# Designing a minibinder for a Parabacteroides distasonis thioredoxin domain-containing protein

The target is a thioredoxin domain-containing protein from Parabacteroides distasonis, or possibly one domain of it.

Target sequence: MTKILLGNRDAKEWITIISNPHCAPCAKLHLQIEKLLKEYKEEICIQIILTSFSKELEPSAMLLTSMYLLNNESDYLRFLSDWYAKGRHKKEDCYKRYRLNPNDKDMLANFQAQNEWVRRNTISSTPTVLTNGYLLPEEYELKDMSYLIN

Starting binder sequence: MEEEIRELFEELRREKENIVRSGKIEDFKEMYRKMQRLYNKAVSLGVLAELRSEIRELFRLILRNNGRVV

The predicted pose of the binder on its target:
Amino acid sequence: MTKILLGNRDAKEWITIISNPHCAPCAKLHLQIEKLLKEYKEEICIQIILTSFSKELEPSAMLLTSMYLLNNESDYLRFLSDWYAKGRHKKEDCYKRYRLNPNDKDMLANFQAQNEWVRRNTISSTPTVLTNGYLLPEEYELKDMSYLIN
Amino acid sequence: MEEEIRELFEELRREKENIVRSGKIEDFKEMYRKMQRLYNKAVSLGVLAELRSEIRELFRLILRNNGRVV
């Protein structure tokens, strides 16, 4: 399975984000992801797990995964910033521009595995934020990871 | 100033002990606000570095009591 990993893979502090490419709160969370990585890129690893609750929107999760595989981290973050700001509102243009193959068997299998993981762990909303496997209380924000790192 | 620093350290320890003893957090919103106050006071008093381990331990306890997913 493709793991979308940002920051330092050897870090002790791991943040898992279950995200939906078409979810407005997920777009807001992406801004927080960028800030956290800018400040603590050596001290954390962020894993992104992409899911969709709609069959017609599944190709967007495949697109975001394929862009991870084709780009270095800096270029991928720039792609994600543009996606959450604009691209998610014009998905067909992005599919054409980046030549998404919605029938790619490996991408489909990867998406199904991620979706199964989400279902198996009873995750029913996005974004969901886990810190070392523990659910971040809704009162907390990603910036509060500074409590673990400083 | 030194009394304020001692009181802050004792409050952090007390909060950790309360969670350990009770095994739960009854009001996460109240705990969130308290955590922010304790952190901001440590910054204001210039003792964040000295209290880092206490703050880290408190936050780990809060996370553990919210629920493990994986």

Every structure and outcome below comes from a model, and none has been checked by experiment.

## Leucine 63 to isoleucine and glycine 67 to phenylalanine

In the binder's third helix, Leu63 rests against the target's Thr131 and Leu136. Gly67, in the tail that follows, makes a backbone hydrogen bond with the target's Leu135.

Together, the mutations are predicted to be harmless but no real help, so the starting design remains the parent sequence. Ile63 meets the target's Thr131, Tyr134 and Pro137, while Phe67 keeps the backbone bond and leans on Leu135. The binder's Val70 trades its hold on the target's Trp117 and Gly133 for a bond to Asn121, so gains and losses may cancel.

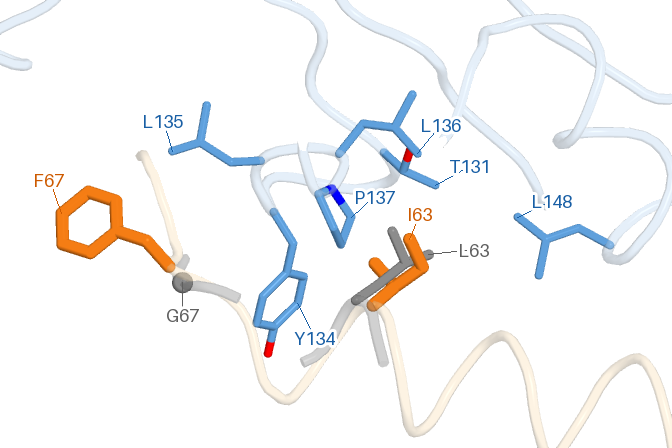
Leucine 63 to isoleucine and glycine 67 to phenylalanine near the target's Thr131, Leu135 and Leu136, with old side chains gray, new ones orange and target residues blue. Dashes in these pictures mark polar contacts in a single prediction; the description keeps to bonds found in a majority of the models.

## Arginine 52 to tryptophan and glycine 67 to leucine

The binder's Arg52, in helix 3, touches the target's Asn150 and hydrogen-bonds to its backbone. Gly67 pairs with the target's Leu135.

This variant scores far below the parent sequence, and the model cannot place it reliably. Since position 67 has just accepted a large side chain, the bulky tryptophan is the likelier cause, though neither mutation is tested alone.

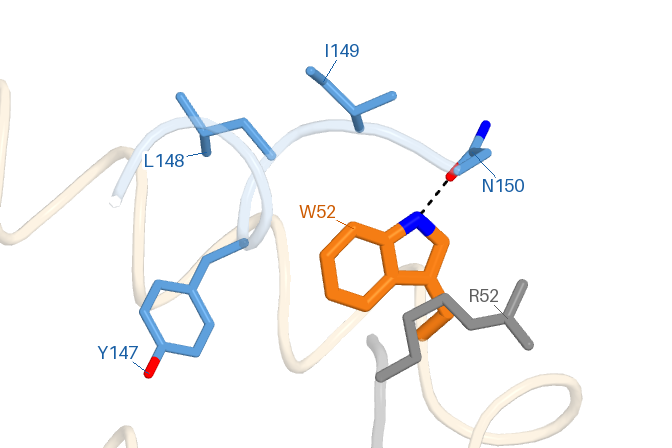
Arginine 52 to tryptophan beside the target's Tyr147 to Asn150.

## Valine 69 to serine

Val69, in the binder's tail, lies against the target's Ile123 and Leu130 and forms a backbone hydrogen bond with Gly133.

Serine is predicted to destabilize the complex severely, leaving no dependable binding arrangement. A small polar side chain probably cannot cover those two hydrophobic residues and anchor the tail.

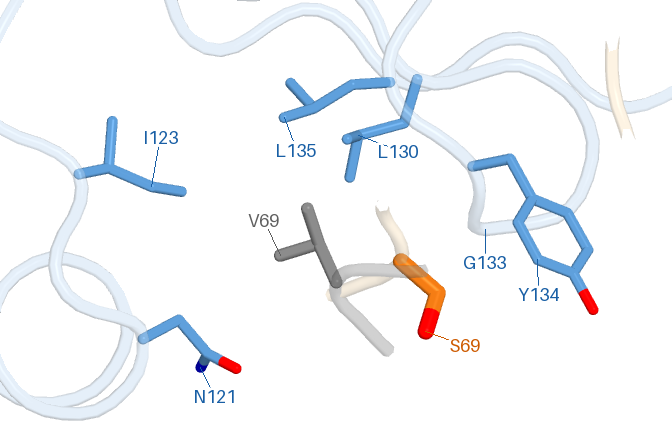
Valine 69 to serine near the target's Ile123, Leu130 and Gly133.

## Leucine 63 to asparagine

This mutation alters the binder side chain that touches the target's Thr131 and Leu136.

The variant scores far below the parent sequence, with its position on the target uncertain. Asparagine is close to leucine in size, which suggests that the trouble is a polar amide in a largely nonpolar spot.

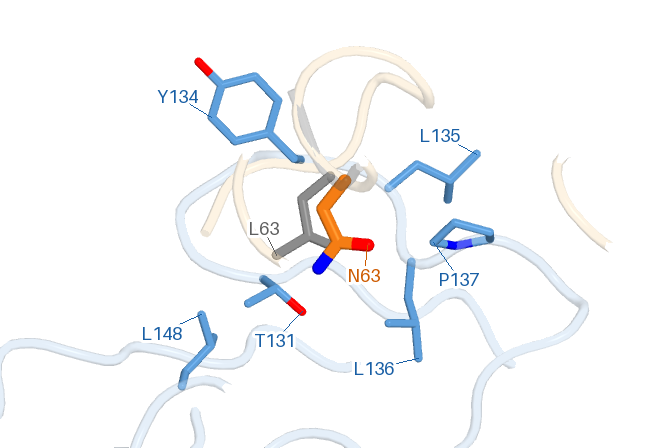
Leucine 63 to asparagine, overlaid on the parent's pose, near the target's Thr131 and Leu136.

## Methionine 35 to valine and arginine 64 to isoleucine

Met35, in the binder's second helix, contacts the target's Tyr147. Arg64, in helix 3, lies along the target's Tyr134.

The pair is predicted to be very harmful, and no trustworthy complex emerges. Both replacements are shorter and branch close to the backbone, so they may miss the tyrosines or strain their helices. Their effects cannot be separated.

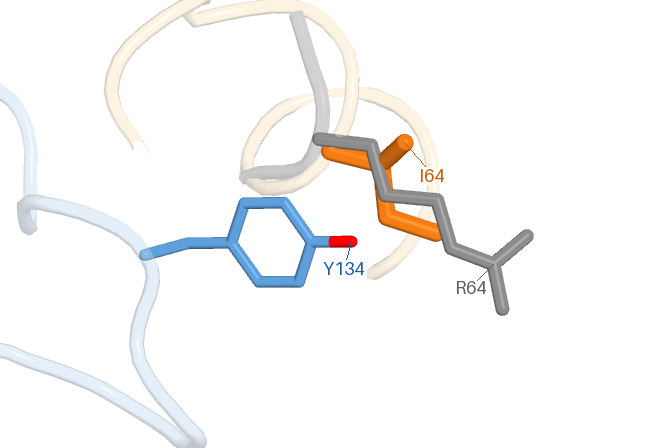
Arginine 64 to isoleucine beside the target's Tyr134.

## Tyrosine 32 to leucine and arginine 52 to glutamine

The binder's Tyr32, in helix 2, touches the target's Glu139 and Tyr140, while Arg52 bonds to the backbone of the target's Asn150.

This variant scores above the starting design and becomes the parent sequence. Leu32 contacts the target's Tyr140 and Asp144, and Gln52 still touches Asn150 without the hydrogen bond. The binder's Phe28 gains contact and a backbone hydrogen bond with Tyr140, and its Gln36 reaches Tyr147. The smaller leucine may let helix 2 settle closer, but either mutation could be responsible.

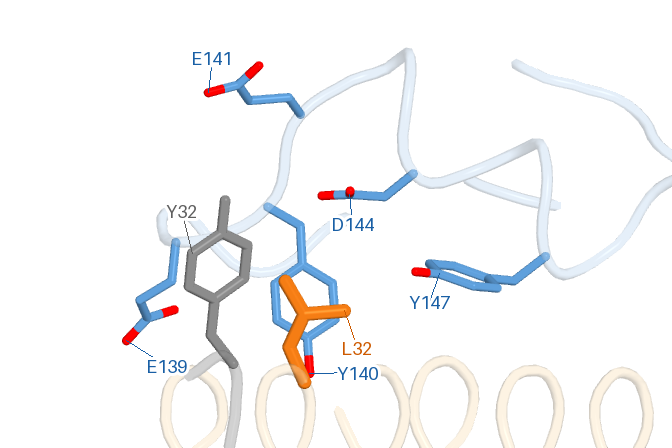
Tyrosine 32 to leucine near the target's Glu139, Tyr140 and Asp144.

## Valine 69 to lysine

The binder's Val69 covers the target's Ile123 and Leu130, with its backbone bonded to Gly133.

Lysine is predicted to be harmful. It touches the target's Gly133 and Tyr134 but leaves the hydrophobic pair, and the backbone bonds from binder positions 67 and 69 disappear. As with serine, removing the nonpolar anchor appears to loosen the tail.

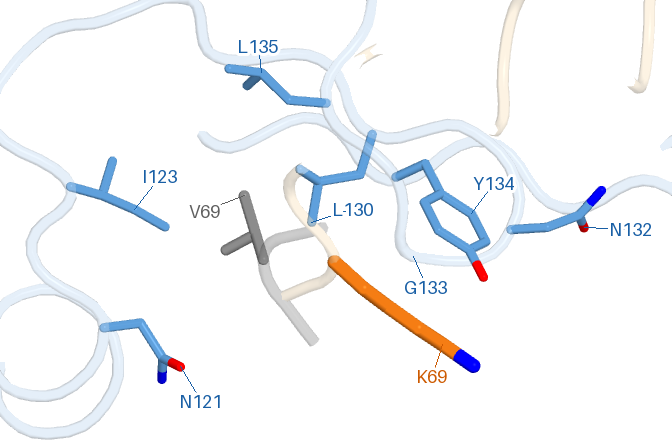
Valine 69 to lysine near the target's Ile123, Leu130, Gly133 and Tyr134.

## Tyrosine 39 to arginine and arginine 56 to glutamate

In helix 2, the binder's Tyr39 meets the target's Tyr147. In helix 3, Arg56 touches the target's Leu148 and hydrogen-bonds to the backbone of Asn150.

A large destabilization is predicted, and the model finds no convincing placement. Glutamate cannot donate arginine's hydrogen bond, and position 39 loses its aromatic ring. Either loss could matter.

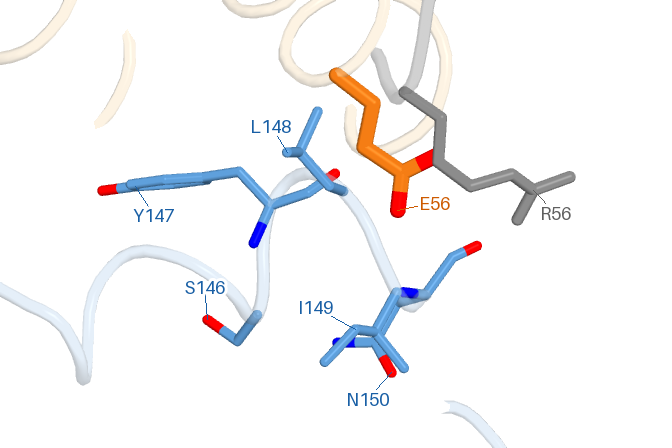
Arginine 56 to glutamate near the target's Leu148 and Asn150.

## Leucine 32 to glutamine and arginine 68 to phenylalanine

The binder's Leu32 sits against the target's Tyr140 and Asp144. Arg68, in the tail, touches and hydrogen-bonds to the target's Tyr134.

The variant scores below the parent sequence. Gln32 contacts the target's Glu139 and Tyr140, as the original tyrosine did, and the contacts gained earlier by the binder's Phe28 and Gln36 vanish. Phe68 touches the target's Gly133 and Tyr134 without a hydrogen bond. Both sites may contribute to the decline.

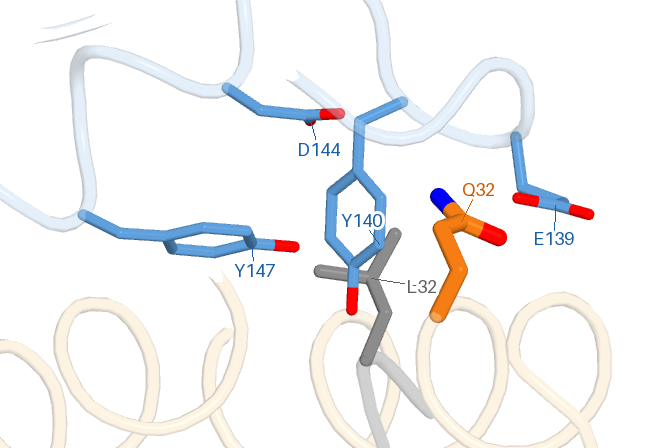
Leucine 32 to glutamine near the target's Glu139, Tyr140 and Asp144.

## Phenylalanine 59 to glutamate

From the middle of helix 3, the binder's Phe59 reaches the target's Tyr140, Asp144, Tyr147 and Leu148.

Glutamate scores far below the parent sequence and yields no reliable complex. It probably strips out central hydrophobic packing while bringing a negative charge close to Asp144.

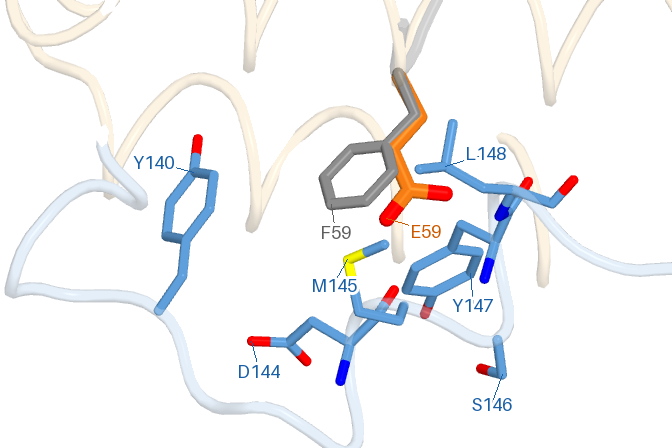
Phenylalanine 59 to glutamate, overlaid on the parent's pose, among the target's Tyr140, Asp144, Tyr147 and Leu148.

## Arginine 64 to glutamate

This mutation reverses the charge of a binder residue lying against the target's Tyr134.

It is predicted to be helpful and joins the parent sequence. Glu64 still touches Tyr134, and the binder's Arg60 takes over from Leu63 in contacting the target's Leu148. These small shifts do not explain the gain. Glu64 might steady the helix by pairing with Arg60 one turn away.

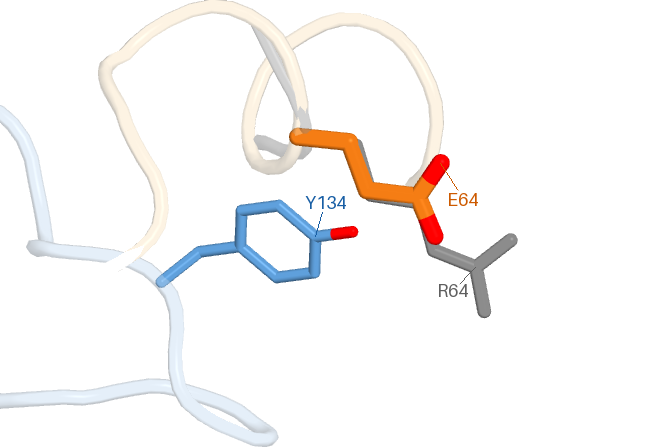
Arginine 64 to glutamate beside the target's Tyr134.

## Leucine 63 to alanine

In the current parent sequence, Leu63 contacts the target's Tyr140.

Alanine is predicted to be very harmful, with no well-defined placement of the binder. A methyl group probably leaves a gap. Taken with isoleucine and asparagine, this suggests that the position needs both bulk and nonpolar character.

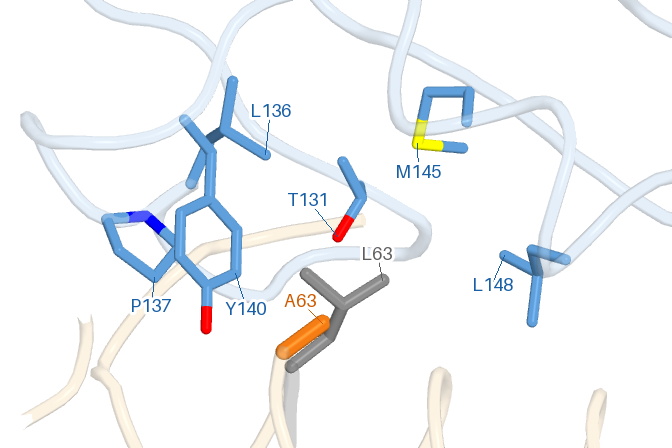
Leucine 63 to alanine, overlaid on the parent's pose, near the target's Leu136 and Tyr140.

## Lysine 29 to histidine

Lys29, in the binder's second helix, touches the target's Glu139.

This variant scores far below the parent sequence. His29 still touches Glu139, so the contacts do not account for the drop. Losing a positive charge near an acidic residue is one possibility.

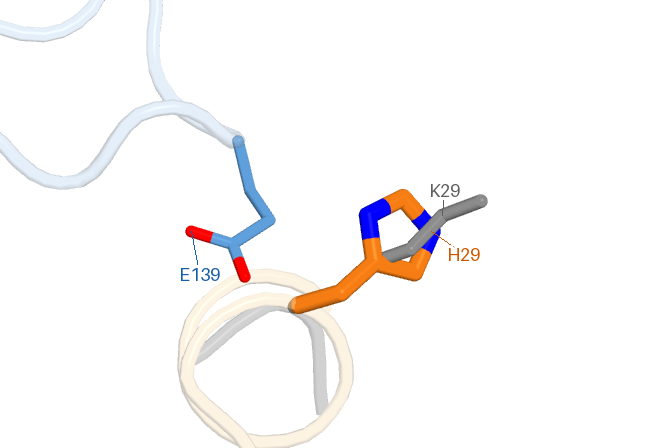
Lysine 29 to histidine beside the target's Glu139.

## Phenylalanine 28 to leucine and phenylalanine 59 to tryptophan

The binder's Phe28 lies against the target's Pro137 and Tyr140, with a backbone hydrogen bond to the latter. Phe59 sits between the target's Tyr140, Asp144, Tyr147 and Leu148.

The mutations are predicted to destabilize the complex greatly, and its geometry becomes uncertain. Both are hydrophobic, so shape is the likely issue: tryptophan may crowd its site, or leucine may underfill its own.

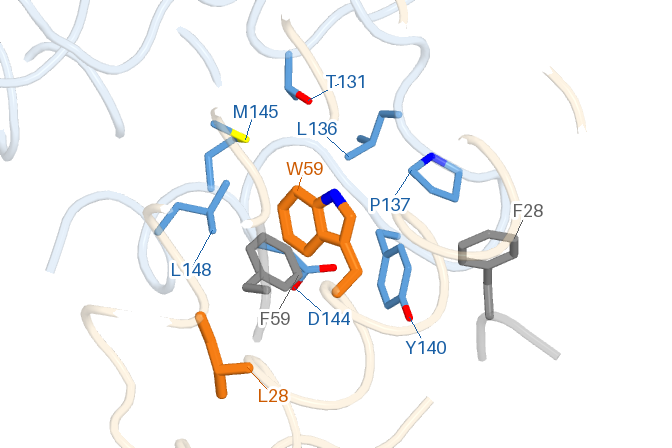
Phenylalanine 28 to leucine and phenylalanine 59 to tryptophan near the target's Pro137, Tyr140 and Leu148.

## Glycine 67 to serine

The binder's Gly67 holds the target's Leu135 through a backbone hydrogen bond.

Serine scores above the parent sequence and is carried forward. The bond persists and no new contact appears to explain the gain. Serine is less flexible than glycine and may help hold the tail in shape.

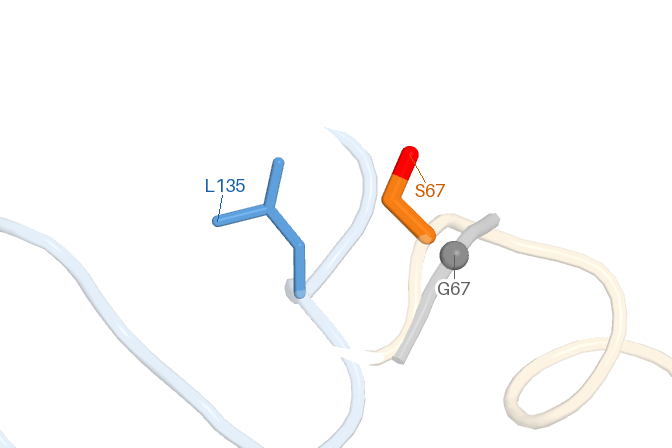
Glycine 67 to serine beside the target's Leu135.

## Leucine 32 to lysine

The binder's Leu32 now touches the target's Tyr140, Asp144 and Tyr147.

Lysine is predicted to destabilize the complex. It forms salt bridges with the target's Glu141 and Asp144 and hydrogen bonds with Glu139 and Tyr140, but leaves Tyr147. The binder also loses Phe28's hydrogen bond and the contacts of Lys29 and Gln36. Exposed salt bridges often yield little because water competes for the charges, and here they seem not to repay the lost packing.

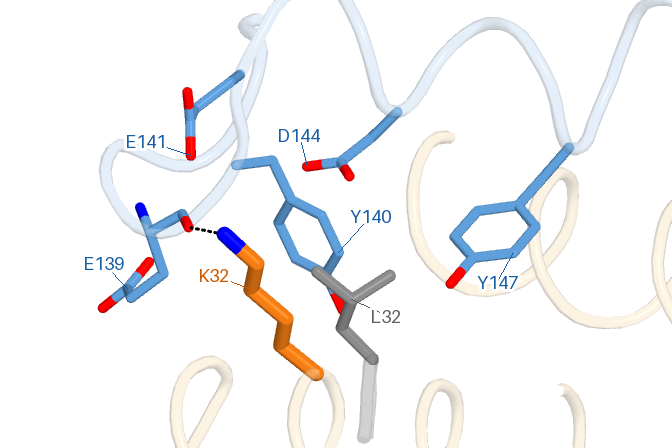
Leucine 32 to lysine near the target's Glu139, Glu141 and Asp144.

## The resulting design

The best design combines tyrosine 32 to leucine, arginine 52 to glutamine, arginine 64 to glutamate and glycine 67 to serine. It scores far above the starting design, and its interface is predicted with confidence.

Final binder sequence: MEEEIRELFEELRREKENIVRSGKIEDFKEMLRKMQRLYNKAVSLGVLAELQSEIRELFRLILENNSRVV

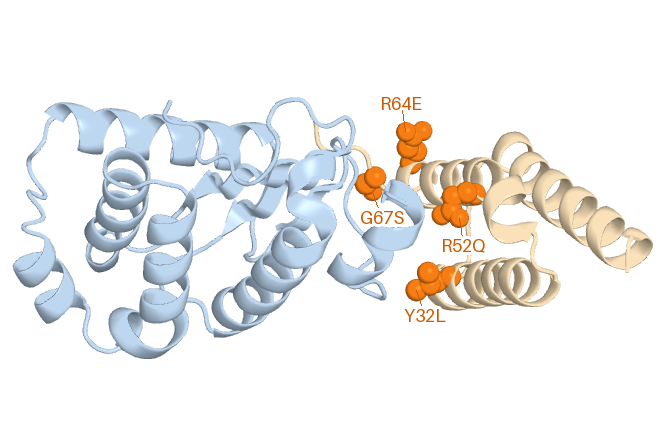
The whole final complex, with the target pale blue, the binder pale orange and side chains that differ from the start shown as orange spheres.

## What this target wants from a binder

The predictions favor a hydrophobic center against the target's Tyr140, Tyr147 and Leu148, with phenylalanine at binder position 59 and a leucine-sized nonpolar residue at 63. Beside it, they prefer leucine to lysine at 32 and lysine to histidine at 29. The binder's Phe28, Met35, Tyr39 and Arg56 look worth keeping, though each is changed only alongside another mutation.

In the tail, the models favor backbone pairing with the target's Gly133 and Leu135, serine at binder position 67, and valine at 69 to cover the target's Ile123 and Leu130. Just before the tail, glutamate is preferred to arginine at 64.

The predictions argue against polar or charged side chains at binder positions 59, 63 and 69, against shrinking 63, and against trading the packing at 32 for salt bridges.